# Working through a two-helix binder for an ArsR family transcriptional regulator

The target is a bacterial protein annotated as an ArsR family transcriptional regulator. The binder is a 91-residue minibinder. Structures and binding outcomes here are all computed, not measured, and could be wrong.

Target sequence: MKVFLLEDDTDLLELLTYHLQKEGFEVVSFSKGVELLERVKEERPNLFILDVMVPSLDGFKVANILRSSPETKDVPIIFLTAKTAEEDKLKGFELGADDYITKPFSIKELLARIRAVMRRYGALREGGIVRLGSLTVDMERMEVRRGKEPINLTKTEFAVLKTLLENYGKPVSREYLVEHVLKKEVYDRTIDVHVKNLREKLGKEGEWIKTVRGVGYKLEEA

Starting binder sequence: SEEEDKELREDVEEIGEIVKILGDFFGEGLLDIVAEMFEDRLGIKFTKEERKELKKLLRKLMKAKNEEEYQKVLREIFFFLRKIIRKQRNQ

The two are predicted to dock like this:
């Protein structure tokens, strides 16, 4: 897995590169946004990690440029941000970036964020194979297996699972599930029945489908 | 003023280089972002017509075949932006 990392703080850049390489990532690091974008002309990574606060071409502008190209628009982005400097810009801004992490952060926290983003990315790709504990979820065949044993989901139950996987680690509202799974504009309580049946069918991993009171459901390992 | 012109020239040169290096790969999406960069740095807001004209000049910059033509287009962009900056201050 290849990561393009943008950070102008040389010490932080070296630290992040070391730990990501230790985890088995191929890391290409940049201190300037233009250099990262120039390299994209030759090769594309599986993930961008962009510090927002870099000089000249900042991380938000880099992300917008990446989203403008068919070659890179679907590559996931994680922003590294300072809490106070970027909060208002992040709130009022739509980049297509799924996650950001506030400085200061631990390496453990960054790695957890990367895992969540890459699970969502795998669920969004056609032909993607996603591992969920002991389960294998095949997006192309619309199948779930535990080892060699198939788990028979209805089309609706699979669509719920796919939607939760696409949003791994983040709450999904009941209204969103009704709209995108049931294809209805009005809340339909049958979505809760489908989630209940899905939980039961997934066995142990069904416990990872968590109720978020007053909101909806979240898929996240305990 | 002379200081304001110096700052604008430096901004035009920096952003022009971004367009030169990246324009062939990223295309029109880059030009929209470049227009936003000018708005942010200069504290202005382009009209729809001004944005269209700026993007036209930026495309000329991308297509410049030599340094002389490149510098000529940079000067066109400089005067275009200076006119807009002065217009918006008087409003």
């Amino acid at each position: 897995m290849k990561v393009f990392l943008l950070e102008d703080d040389t010490d932080l850049l070296e630290l992040l590169t070391y730990h990501l390489q230790k985890e088995g990532f191929e890391v290409v690091s940049f201190s300037k946004g233009v250099e990262l974008l120039e390299r994209v002309k030759e090769e594309r990574p599986n993930l961008f990690i962009l510090d927002v606060m870099v000089p000249s071409l900042d991380g938000f502008k880099v992300a917008n440029i990446l989203r403008s190209s068919p070659e890179t628009k679907d590559v996931p982005i994680i922003f590294l941000t300072a809490k106070t400097a970027e909060e208002d810009k992040l709130k009022g801004f739509e980049l297509g970036a799924d996650d950001y992490i506030t400085k200061p952060f631990s390496i453990k926290e960054l790695l957890a964020r990367i895992r969540a983003v890459m699970r969502r990315y795998g669920a969004l790709r056609e032909g993607g194979i996603v591992r969920l504990g002991s389960l294998t979820v095949d997006m192309e065949r619309m199948e779930v297996r535990r080892g060699k044993e198939p788990i028979n989901l209805t089309k609706t139950e699979f669509a719920v699972l796919k939607t939760l996987l696409e949003n791994y680690g983040k709450p999904v509202s009941r209204e969103y599930l009704v709209e995108h799974v049931l294809k209805k504009e009005v809340y339909d309580r049958t979505i809760d029945v489908h989630v209940k049946n899905l939980r039961e069918k997934l066995g142990k991993e069904g416990e990872w489908i968590k109720t978020v009171r007053g909101v909806g459901y979240k898929l996240e390992e305990a | 003023s002379e200081e304001e012109d110096k700052e604008l020239r430096e901004d035009v040169e920096e952003i022009g280089e971004i367009v030169k290096i990246l324009g062939d790969f990223f295309g029109e999406g880059l030009l929209d972002i470049v227009a936003e960069m000018f708005e942010d740095r200069l504290g202005i807001k382009f009209t729809k017509e001004e944005r269209k004209e700026l993007k036209k000049l930026l495309r000329k910059l991308m297509k410049a075949k030599n340094e002389e033509e490149y510098q000529k287009v940079l000067r066109e962009i400089f005067f275009f932006l200076r006119k807009i900056i002065r217009k918006q201050r008087n409003q």

## The site

The target offers a greasy patch ringed by charge. Val34, Leu37 and Val40 lie on one helix with Glu38 and Lys41; Ile65 lies on another with Lys61, Asn64 and Ser68. Loops add Ser56, Leu57, Ser69 and Glu71.

The binder covers this with two helices. On helix 1, Ile18, Ile21, Leu22, Phe25 and Phe26 supply most of the nonpolar contact, Glu14 hydrogen-bonds to the target's Ser56, and Asp24 forms a salt bridge with its Lys41. On helix 2, Leu30, Ile33 and Met37 continue the nonpolar surface, and Asp40 pairs with the target's Lys61.

Each variant below is compared with the working design, the best found up to that point.

## Glu17→Arg

Binder Glu17, on helix 1, has no steady contact with the target. What does reversing its charge do?

Result: Predicted binding is unchanged, and the working design stays as it was. Arg17 finds no steady target contact either, which probably explains why the swap matters so little.

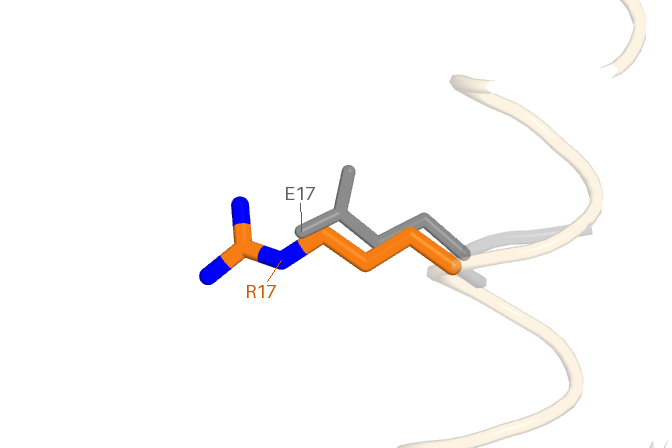
Glu17→Arg, with the old side chain in gray and the new one in orange; no target residue, which would be blue, is close enough to be drawn. Throughout, dashed lines are the polar contacts of just the one model drawn; the description keeps to bonds found in a majority of the models.

## Phe26→Leu

Phe26, on helix 1, sits against the target's Leu37, Val40, Ile65 and Ser69. Can a smaller, non-aromatic side chain take its place?

Result: The variant is predicted to bind far more weakly, so Phe26 stays. The model gives no arrangement reliable enough to read new contacts from. A likely reason is that Leu is too small to replace the broad aromatic ring.

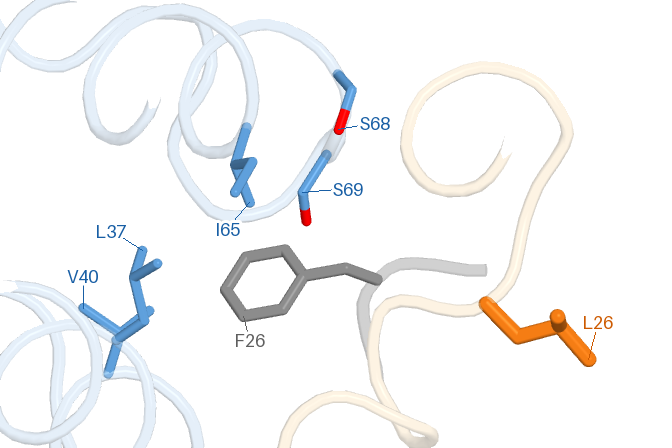
Phe26→Leu, the variant laid onto the earlier design's pose, near target Leu37, Val40, Ile65, Ser68 and Ser69.

## Met37→Phe

Met37, on helix 2, touches the target's Leu57 and Lys61. Does an aromatic ring suit this spot?

Result: Predicted affinity is lower, and the edit is dropped. Phe37 keeps Lys61 but loses Leu57, and the salt bridge between binder Asp24 and target Lys41 disappears too. Those losses may account for the drop, though their separate shares are unknown.

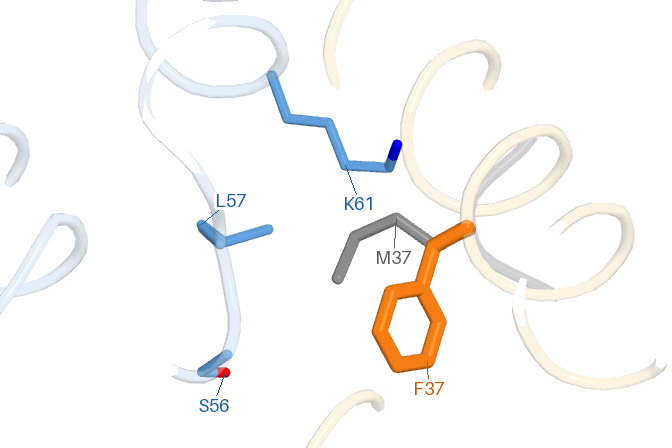
Met37→Phe beside target Ser56, Leu57 and Lys61.

## Leu22→Ile

Leu22, on helix 1, rests on the target's Leu37 and Glu38. What happens when its branching changes but its size does not?

Result: Predicted binding holds level, and Leu22 is kept. Ile22 meets the same two residues. Elsewhere, Ile18 gains Leu57 and Arg41 gains a hydrogen bond to the backbone of Ser56, while Phe26 loses Val40. Similar size and greasiness probably make the two side chains near equivalents.

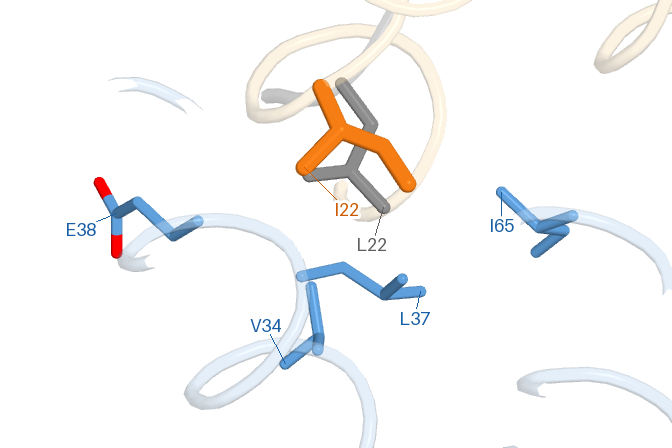
Leu22→Ile with target Val34, Leu37, Glu38 and Ile65.

## Ile33→Val

Ile33, on helix 2, contacts the target's Lys61, Asn64 and Ile65. What does a slightly shorter nonpolar side chain do here?

Result: Predicted binding is improved, and Val33 is carried forward into the working design. Val33 still touches Lys61 and Ile65 but no longer Asn64, so the contact list does not explain the gain. Perhaps the smaller side chain simply fits with less crowding.

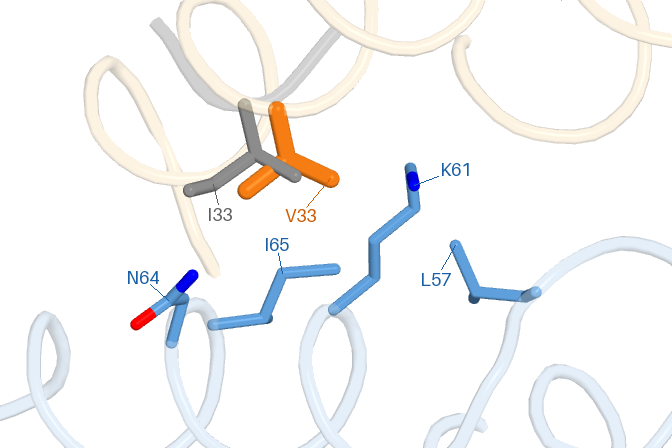
Ile33→Val near target Leu57, Lys61, Asn64 and Ile65.

## Arg41→Glu

In the working design, Arg41 on helix 2 hydrogen-bonds to the target's Ser56. What follows from swapping its positive charge for a negative one?

Result: The edit is computed to be unfavorable, and Arg41 remains. Glu41 has no steady target contact, although Val33 picks up Asn64. Losing the polar link to Ser56 is a plausible cause.

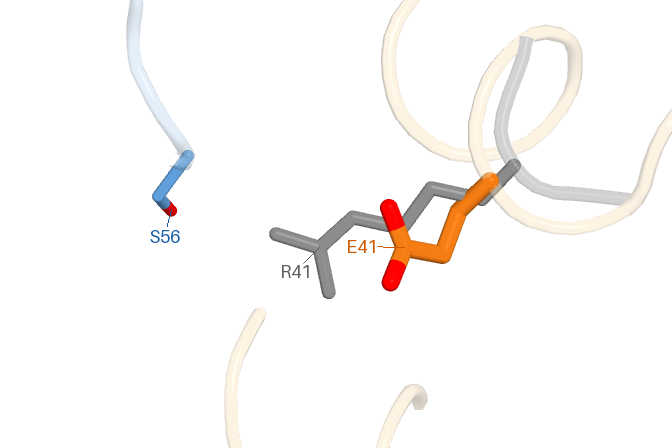
Arg41→Glu, with target Ser56 drawn.

## Gly29→Glu

Gly29, near the start of helix 2, has only slight contact with the target's Ser68. Is there something to gain by adding a long, charged side chain?

Result: Predicted affinity is reduced, and Gly29 stays. Glu29 does press against Ser68, so more contact does not mean a better prediction here. The added bulk may be poorly tolerated.

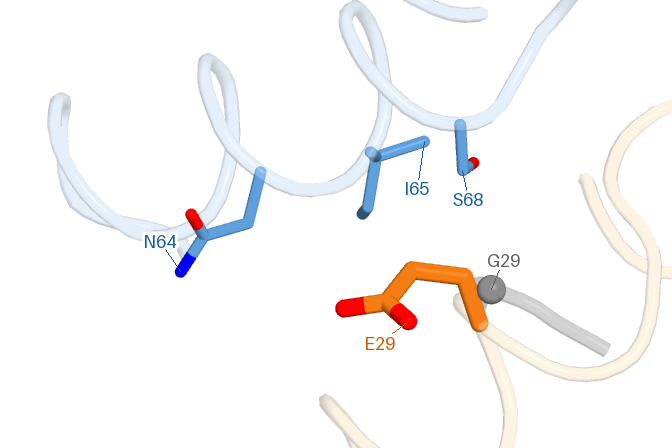
Gly29→Glu close to target Asn64, Ile65 and Ser68.

## Met37→Glu

Position 37 comes up again, with Met37 still touching the target's Leu57 and Lys61. What does a negative charge do there?

Result: The variant is predicted to bind more tightly, and Glu37 joins Val33 in the working design. Glu37 keeps both contacts and adds a salt bridge with Lys61; Val33 also gains Asn64. Opposite charges meeting at Lys61 are the likely reason.

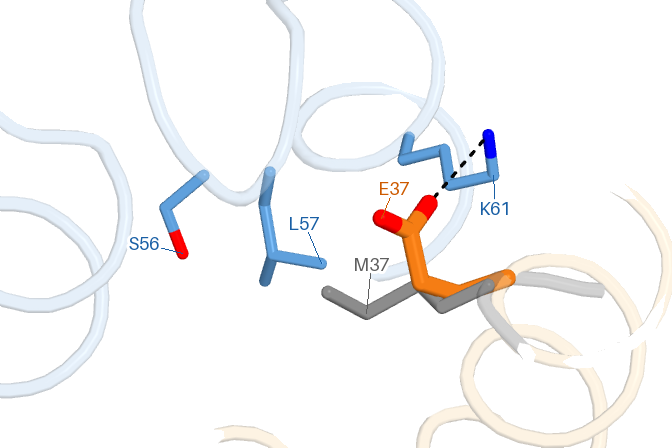
Met37→Glu facing target Ser56, Leu57 and Lys61.

## Arg41→Glu, with Val33 and Glu37 in place

In the new working design, Arg41 only grazes the target's Ser56. Does the charge reversal play out differently in this setting?

Result: It is again computed to be unfavorable, and Arg41 is retained. Glu41 makes no steady contact, Glu14 loses its hydrogen bond to Ser56, and Glu37 loses Leu57. One possible factor is that Glu41 adds negative charge to a stretch of the binder already rich in acids.

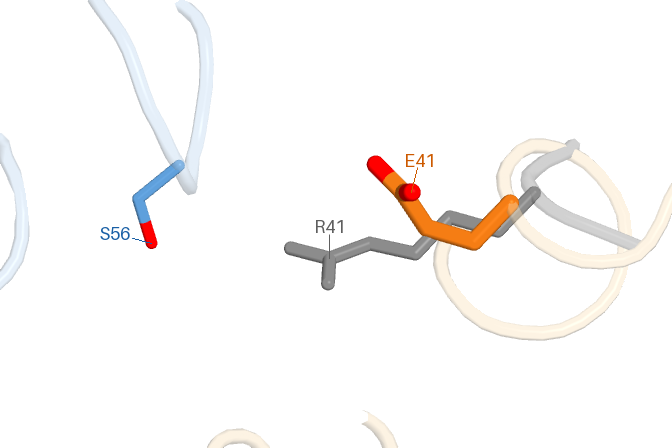
Arg41→Glu in the updated design, with target Ser56.

## Glu17→Arg, with Val33 and Glu37 in place

Glu17 still has no steady contact with the target. Does its charge matter now?

Result: Predicted affinity is essentially the same, and Glu17 stays. Arg17 makes no steady contact either, in keeping with a position outside the interface.

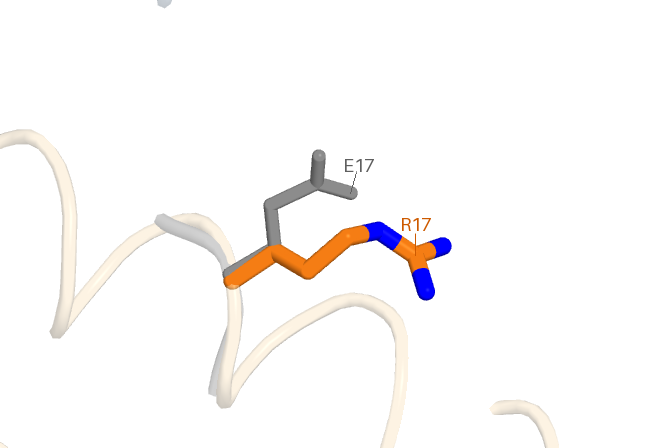
Glu17→Arg in the updated design, where no target residue lies close enough to be drawn.

## Gly29→Glu, with Val33 and Glu37 in place

Gly29 still only brushes the target's Ser68. How does the acidic side chain fare against this background?

Result: Predicted binding is reduced, so the edit is not kept. Glu29 gains contact with Ser68, as before, without any predicted benefit. Size or charge could be to blame; this edit alone cannot separate them.

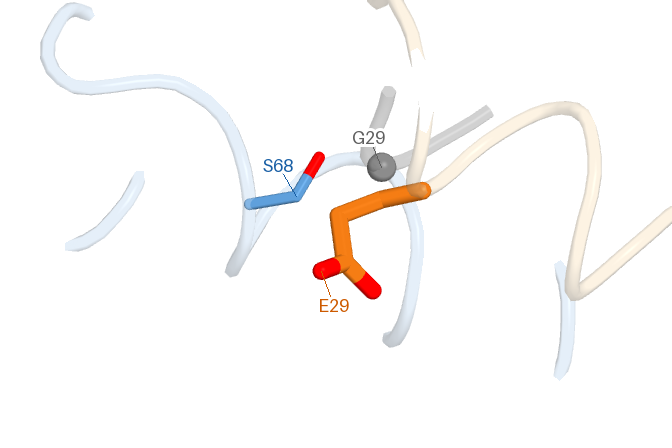
Gly29→Glu in the updated design, beside target Ser68.

## Gly29→Leu

Leu is bulky like Glu but uncharged. What does it do in place of Gly29, next to the target's Ser68?

Result: This variant, too, is predicted to bind more weakly, and Gly29 holds its place. Leu29 touches Ser68, while Phe25 loses Glu71. Because a charged and a greasy side chain both do worse, bulk is the likelier shared problem.

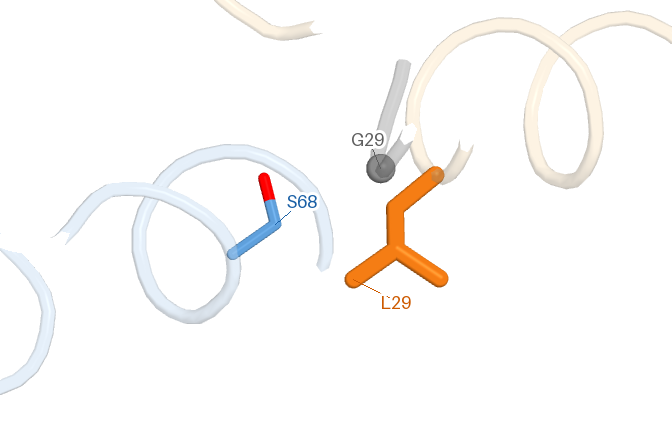
Gly29→Leu beside target Ser68.

## Glu36→Asp

Glu36, on helix 2, lies against the target's Lys61. Is the same charge on a shorter side chain enough?

Result: Predicted binding is unchanged, and Glu36 stays. Asp36 has only a faint contact with Lys61. Since the charge is preserved and other binder acids also reach Lys61, the shorter side chain may cost little.

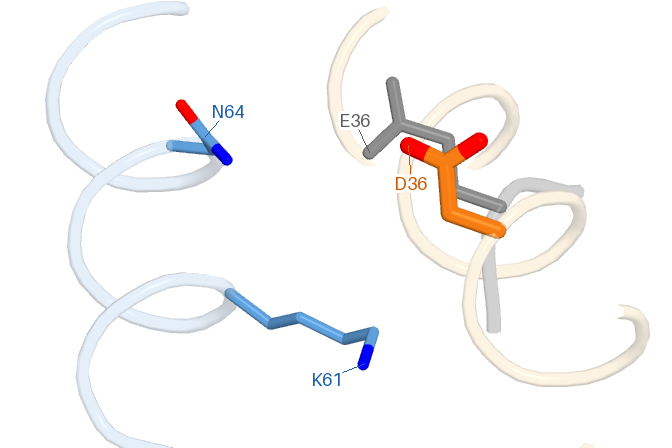
Glu36→Asp near target Lys61 and Asn64.

## Ile18→Tyr

Ile18, on helix 1, packs against the target's Val34 and Leu57. What does a larger aromatic residue with a hydroxyl group bring?

Result: The prediction barely moves, and Ile18 is kept. Tyr18 holds both nonpolar contacts and adds a hydrogen bond to Ser56. The contacts do not show why this extra bond brings no gain.

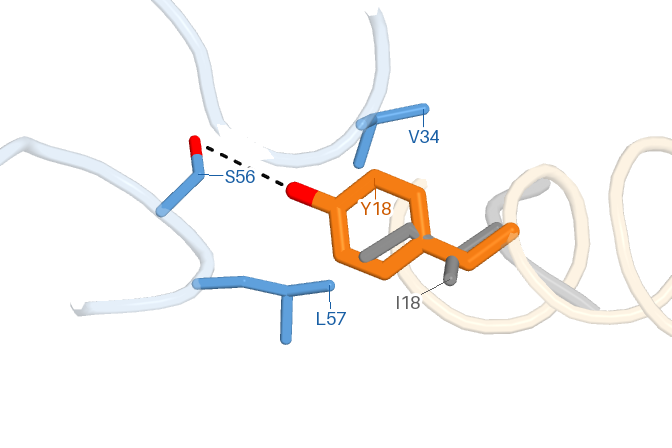
Ile18→Tyr with target Val34, Ser56 and Leu57.

## Leu22→Met

Leu22 still covers the target's Leu37 and Glu38. Can a longer, more flexible nonpolar side chain do the same job?

Result: Predicted affinity is lower, and Leu22 remains. Met22 touches the same two residues, and Arg41 even gains a hydrogen bond to Ser56, so the contacts do not explain the loss. Met's flexibility may be a disadvantage.

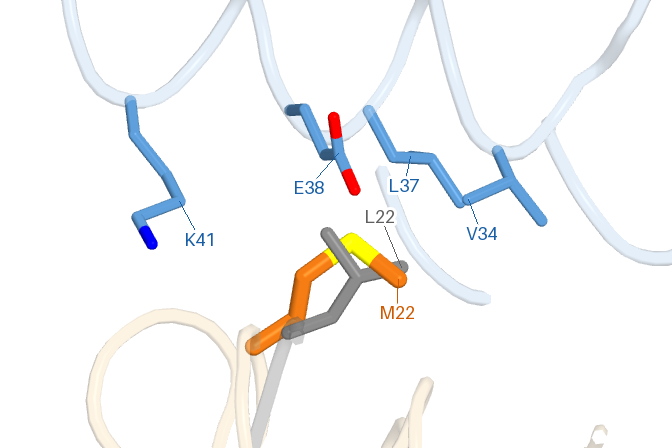
Leu22→Met near target Val34, Leu37, Glu38 and Lys41.

## Phe26→Met

Phe26 still spans the target's Leu37, Val40, Ile65 and Ser69. Does Met, longer than Leu but also without a ring, cover that ground?

Result: The variant is predicted to bind far more weakly, and Phe26 stays. Met26 keeps Leu37 and Ile65 but loses Val40 and Ser69. This fits a need for the breadth of an aromatic ring.

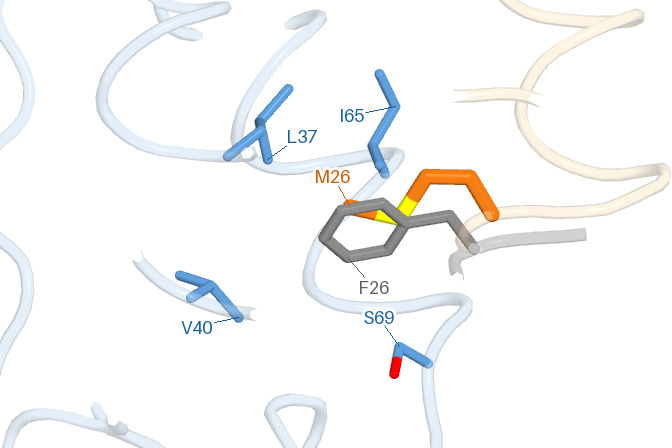
Phe26→Met among target Leu37, Val40, Ile65 and Ser69.

## Glu37→Tyr

Glu37 touches the target's Leu57 and Lys61 and forms a salt bridge with the latter. Can a polar aromatic residue stand in for it?

Result: The edit is computed to be unfavorable, and Glu37 is kept. Tyr37 still meets Lys61 but loses the salt bridge and Leu57, while Leu22 gains Val34. Loss of the negative charge is a likely cause.

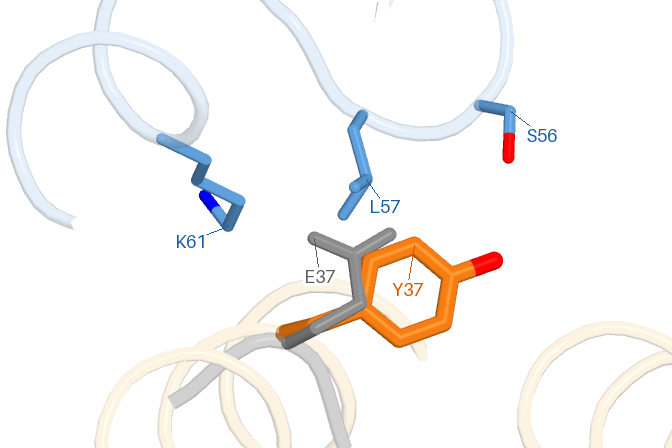
Glu37→Tyr facing target Ser56, Leu57 and Lys61.

## The best design

The best design overall is the starting sequence with Ile33→Val/Met37→Glu. It is predicted to bind far more tightly than the start, and each edit improved the prediction when added on its own.

Final binder sequence: SEEEDKELREDVEEIGEIVKILGDFFGEGLLDVVAEEFEDRLGIKFTKEERKELKKLLRKLMKAKNEEEYQKVLREIFFFLRKIIRKQRNQ

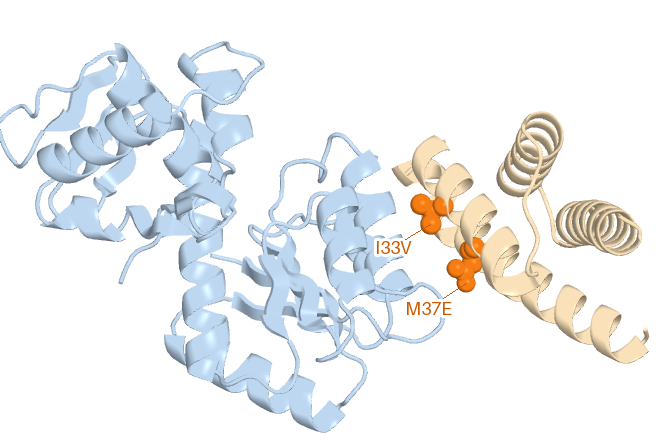
The whole final complex, target in pale blue and binder in pale orange, with the side chains that differ from the start as orange spheres.

## What this target wants from a binder

The predictions favor a large aromatic residue at position 26, over the target's Leu37, Val40, Ile65 and Ser69; both flexible, ringless replacements fall far short. At position 22, facing Leu37 and Glu38, Leu and Ile do equally well and Met does worse. Position 18 accepts either Ile or Tyr against Val34 and Leu57.

On helix 2, a compact Val is favored over Ile at position 33, though the contacts do not say why. Position 37 favors Glu, which can pair with the target's Lys61. Met is weaker there, and neither aromatic tried improves on the residue it replaces. At position 36, Glu and Asp are interchangeable.

Position 29 is best left as Gly, since both larger side chains lower predicted binding despite touching Ser68 more. Arg is preferred to Glu at position 41, near Ser56, though its contact there varies. Position 17 lies outside the interface, and its charge makes no predicted difference.

The broader lesson is that added contacts are not a reliable guide by themselves. The predictions favor matching size, shape and charge to each spot: a broad ring over the greasy patch, acid opposite Lys61, and little bulk beside Ser68.